Substitutions in an antibody Fv against a Mesorhizobium CBM-cenC domain protein

Target, a CBM-cenC domain-containing protein from Mesorhizobium sp.: MRAALRTVLFSRGFGPELITNGTFDTDLTGWTDSDTGTGESTWSAGAMRLVGVDASNRARRSQVKTLVSGRTYRITFDYVASSGAASIAVGTAVGSASMVSISGPLGIGFFVASQTSVTITAMTGSGGGDVTFDNITLKEQL

Starting Fv: VH: EVQLVQSGAEVKKPGESLKISCKGSGYTFTDYHIHWVRQAPGQRLEWMGSIYAGDGHTAYNQKFKDRFVFSLDTSVSTAYLQISSLKAEDTAVYYCARARRGAFLYWGQGTTVTVSS VL: DIQMTQSPSSVSASVGDRVTITCSASQGDKNQLNWYQQKPGKAPKLLIYHASNLQSGVPSRFSGSGSGTDFTLTISSLQPEDFATYYCQYFTESSSTFGGGTKLEIK

The site was mostly loop, covering much of the target's stretch from E17 to T29, along with W43 and S44 on a strand and A45 and G46 just beyond. Binder residues are labelled VH or VL and numbered sequentially along each chain, while unlabelled residues belong to the target. All structures and binding effects were computational predictions, not measurements. Each round was compared with the parent, the best design up to that point.

Round 1 made VH Y52T and VH R101T. The tyrosine had rested against N21 and hydrogen-bonded to its backbone, while the arginine had a salt bridge to D134 and a backbone hydrogen bond to D25. As a result of the pair, much predicted affinity was lost. No reliable pose emerged, perhaps because threonine was too short to replace either side chain.

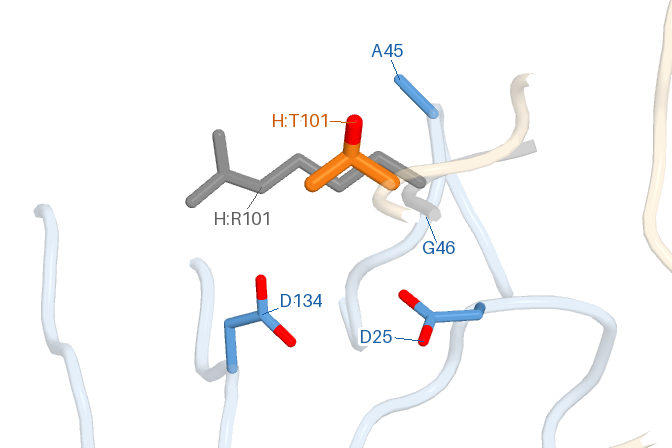
VH R101T overlaid on the parent's pose near D25 and D134, with the old side chain gray, the new one orange and target residues blue. Each close-up shows one of several predicted models, with close polar atoms joined by dashes; the discussion ignores those that don't recur across predictions.

Round 2 tried VH G102N and VL T92I. The glycine had bonded backbone to backbone with D25, and the threonine had only grazed W43. After these substitutions, the modelled binder held on far more loosely than the parent and could not be placed with confidence. So close a backbone approach may have left no room for asparagine.

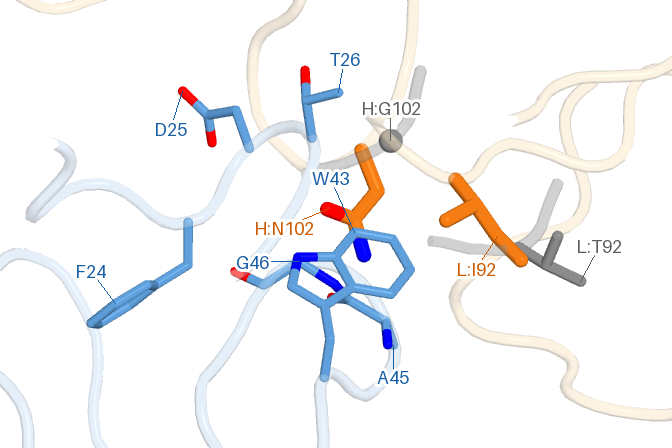
VH G102N and VL T92I overlaid on the parent's pose, with D25, T26 and W43.

Round 3 paired VH H33W, where histidine had lain against T26, with VL F91M, where phenylalanine had covered W43 and A45. This combination tended to worsen predicted binding sharply, and the pose became uncertain. Tryptophan may have crowded T26, or flexible methionine may have been a poor replacement for the ring.

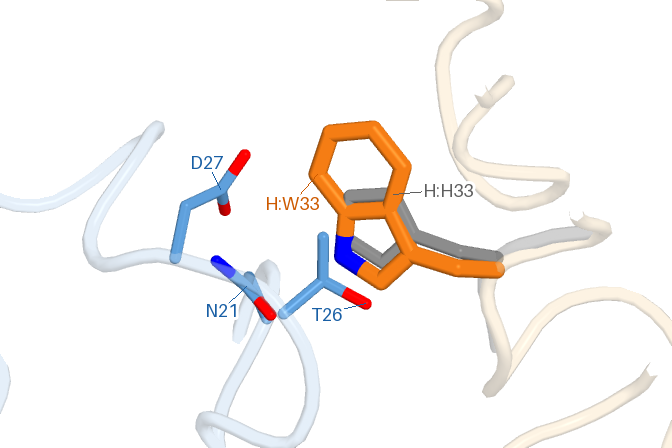
VH H33W overlaid on the parent's pose, with N21, T26 and D27.

Round 4 made VH H57R and VL E93N. The histidine had touched T29, and the glutamate had lain along D27 and W43 while hydrogen-bonding to the L28 backbone. With both introduced, computed binding weakened greatly, leaving no dependable pose. One possibility was that the shorter asparagine could not reach L28.

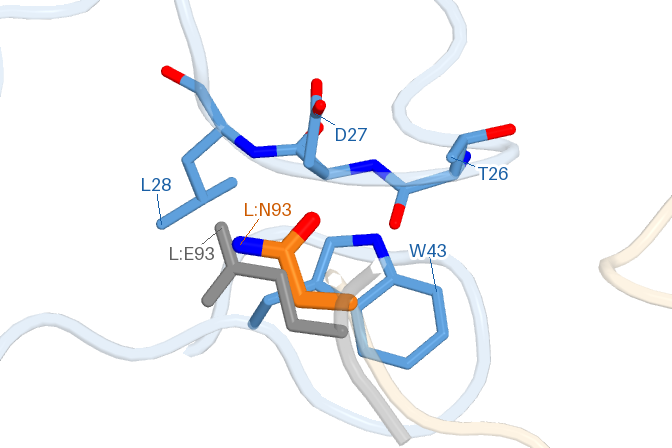
VL E93N overlaid on the parent's pose, with D27, L28 and W43.

Round 5 tried VH D31L and VL F91R. The aspartate had skimmed E17 and T23, and the phenylalanine had covered W43 and A45. The complex was predicted to form more readily, and this design became the parent. VH L31 settled against E17, and VL R91 kept contact with W43 while hydrogen-bonding to the backbones of D25 and T26. VH A99 gained contact with D25 and VL H50 bonded to the A45 backbone, although VL S94 lost its bonds to T26 and D27. Removing a negative charge and adding a positive hydrogen-bond donor plausibly suited this acidic site, but neither change was tested alone.

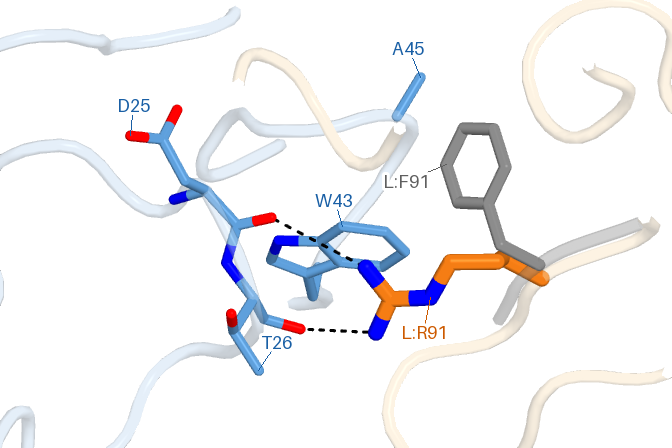
VL F91R with D25, T26, W43 and A45.

Round 6 added VH A99M and VL T92M, at positions that had touched D25 and brushed W43, respectively. When they were introduced, the modelled complex was tighter, and both were carried into the new parent. VH M99 reached T26 as well as D25, while VL M92 still only brushed W43. VL R91 also came to rest on T26, and VL Q32 lost its bond to the A45 backbone. Fuller packing around T26 was a likely explanation, though the two methionines were not separated.

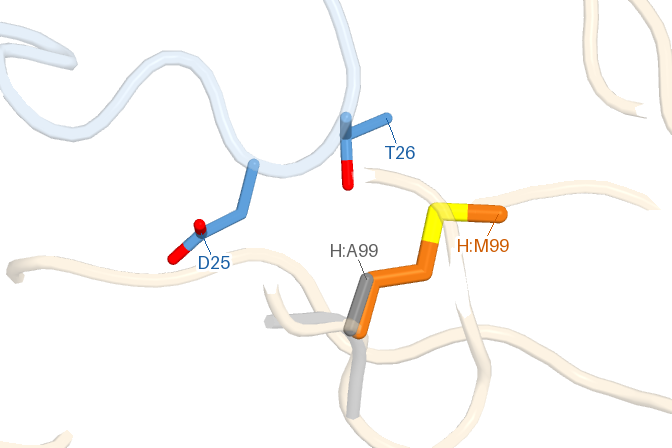
VH A99M with D25 and T26.

Round 7 made VH Y52N and VL Q32F. The tyrosine now lay against T20 and N21, still bonded to the N21 backbone, and the glutamine touched W43 and A45. Predicted affinity fell steeply as a result. VL F32 kept the same neighbours, but VH N52 hydrogen-bonded to T29 instead. VH H33 also bonded to T29 and VH L31 to the N21 backbone, while VH M99 left T26, VL H50 lost its A45 bond and VH G102 changed its hold on D25. The new bonds apparently did not make up for the disturbed fit.

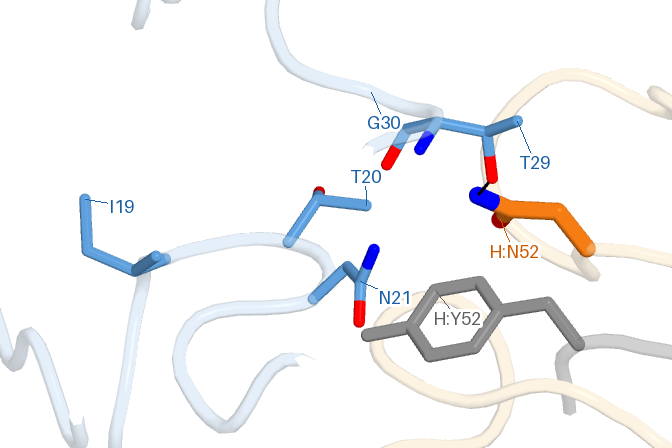
VH Y52N with T20, N21 and T29.

Round 8 combined VH Y52F, again at the T20 and N21 contact, with VL K30L, whose lysine had no lasting contact with the target. Afterwards the binder was expected to hold on much more loosely than the parent, and its placement was unclear. Phenylalanine kept the ring, so the missing hydroxyl was a natural suspect, though losing a positive charge could also have mattered.

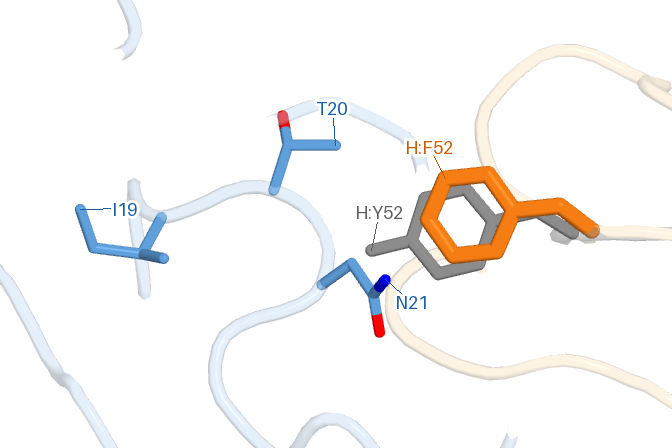
VH Y52F with I19, T20 and N21.

Round 9 took VH Y52N, at the same contact, with VL R91M. The arginine had bonded to the T26 backbone and pressed against T26 and W43. This pair tended to make computed binding far worse, with no trustworthy pose. Methionine could not donate that hydrogen bond, but the tyrosine's removal might alone have explained the result.

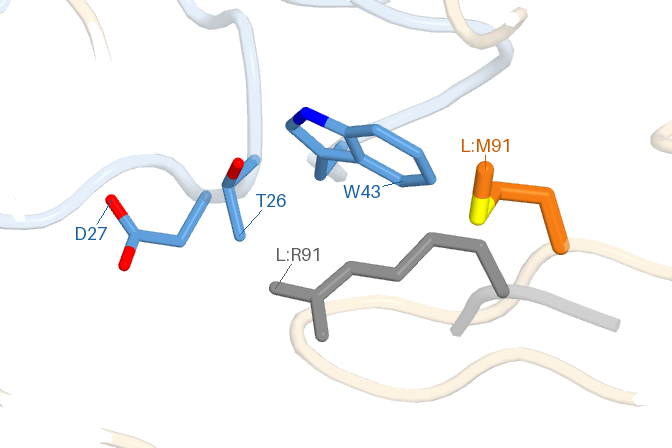
VL R91M with T26, D27 and W43.

Round 10 paired VH Y52N with VL R91Y, replacing the same residues facing N21 and T26. Predicted binding weakened greatly, and the pose was again unresolved. A rigid, neutral ring may have been unable to mimic arginine, although the shared VH substitution clouded that reading.

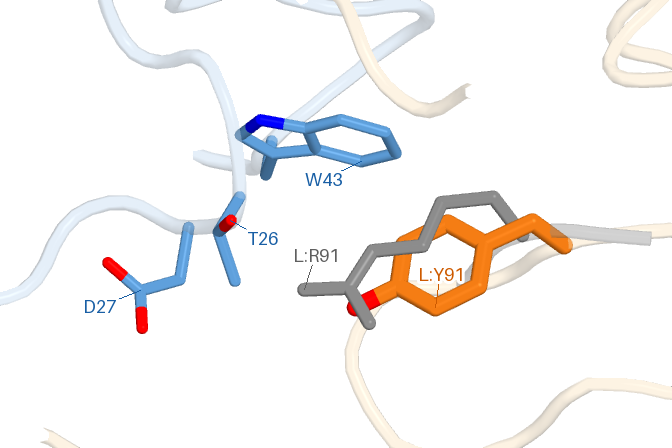
VL R91Y with T26, D27 and W43.

Round 11 made VH H35Y and VH R101Y. The histidine had touched and hydrogen-bonded to T26, while the arginine by now held only its backbone bond to D25. The complex was expected to form far less readily, and no convincing arrangement was found. The longer tyrosine at VH 35 may not have fitted beside T26.

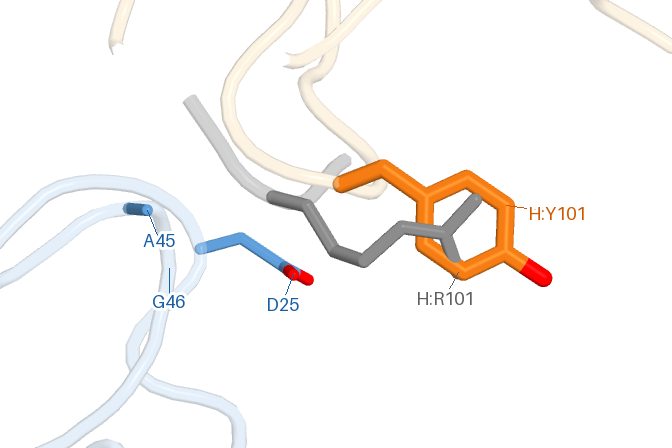
VH R101Y overlaid on the parent's pose, with D25, A45 and G46.

Round 12 tried VH Y52I, at the N21 contact, and VL E93D. The glutamate had spanned D27, L28 and W43 and bonded to the L28 backbone. When these were introduced, the modelled complex was much weaker and its geometry uncertain. Isoleucine offered no side-chain hydrogen bond, and aspartate, like asparagine earlier, may have been too short.

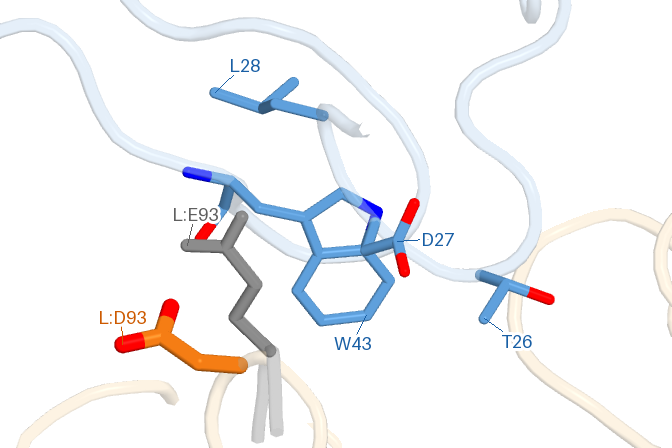
VL E93D overlaid on the parent's pose, with D27, L28 and W43.

Round 13 made VH Y32F and VH R101P. The tyrosine had leaned on T23, and the arginine's backbone had bonded to D25. As a result, predicted affinity dropped heavily, with no settled pose. Proline lacks a backbone NH and could have broken that bond, though all the replacements tried at VH 101 also removed a positive charge.

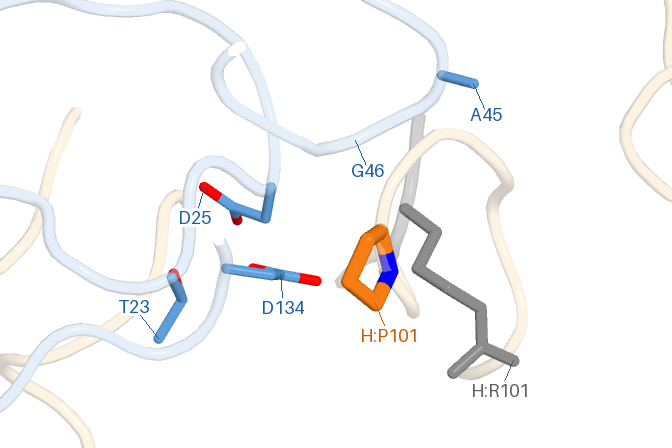
VH R101P with T23, D25 and D134.

Round 14 combined VH H33K with VH Y52S. The histidine had touched T26 and hydrogen-bonded to D27, and the tyrosine had held T20 and N21. After this, the modelled binder held on far more loosely than the parent and could not be positioned reliably. Serine probably lacked the reach, and lysine may have missed the compact ring's fit.

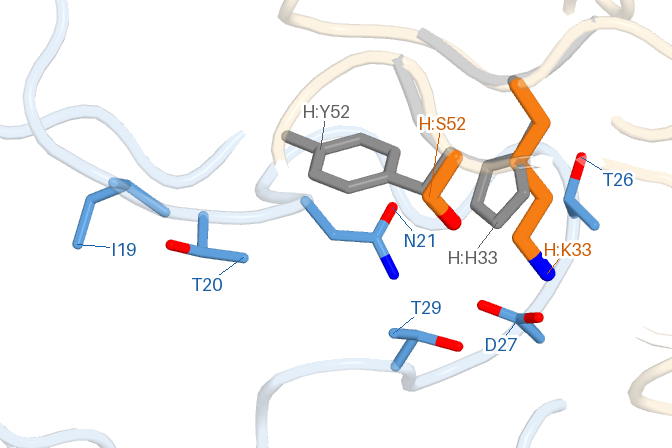
VH H33K and VH Y52S overlaid on the parent's pose, with T20, N21, T26 and D27.

The best design overall came from round 6 and carried VH D31L, VH A99M, VL F91R and VL T92M. It was predicted to bind far better than the start, with a confidently modelled interface.

Final Fv: VH: EVQLVQSGAEVKKPGESLKISCKGSGYTFTLYHIHWVRQAPGQRLEWMGSIYAGDGHTAYNQKFKDRFVFSLDTSVSTAYLQISSLKAEDTAVYYCARMRRGAFLYWGQGTTVTVSS VL: DIQMTQSPSSVSASVGDRVTITCSASQGDKNQLNWYQQKPGKAPKLLIYHASNLQSGVPSRFSGSGSGTDFTLTISSLQPEDFATYYCQYRMESSSTFGGGTKLEIK

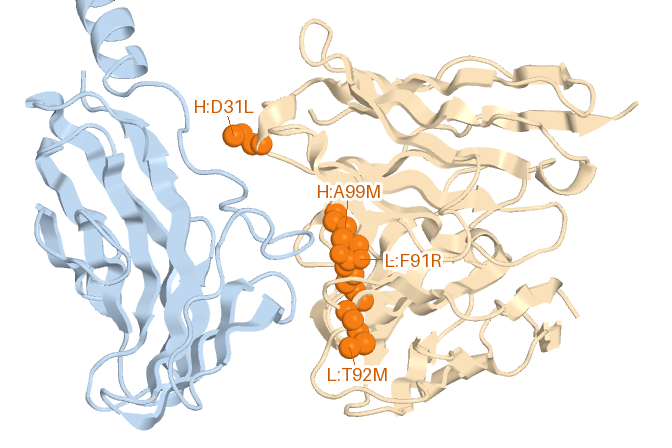
The whole final complex, with the target pale blue, the binder pale orange and side chains that differ from the start as orange spheres.

The predictions favored a close fit around D25 and T26, with histidines at VH 33 and 35, methionine at VH 99, arginine at VL 91 and the backbones of VH R101 and G102 bonding to D25. Around that centre, they favored tyrosine at VH 52 for the N21 backbone, glutamate at VL 93 for the L28 backbone, and leucine over aspartate at VH 31 beside E17. VL Q32 and H50 covered the A45 side, and VH Y32 and H57 met T23 and T29.

They argued against replacing VH Y52 or R101, shortening VL E93, enlarging VH G102, or putting larger rings at VH 33 and 35. Since every round changed a pair of residues, these preferences remained inferences. Overall, the predictions favored keeping the polar anchors to the target's backbone while adding packing and reducing negative charge nearby.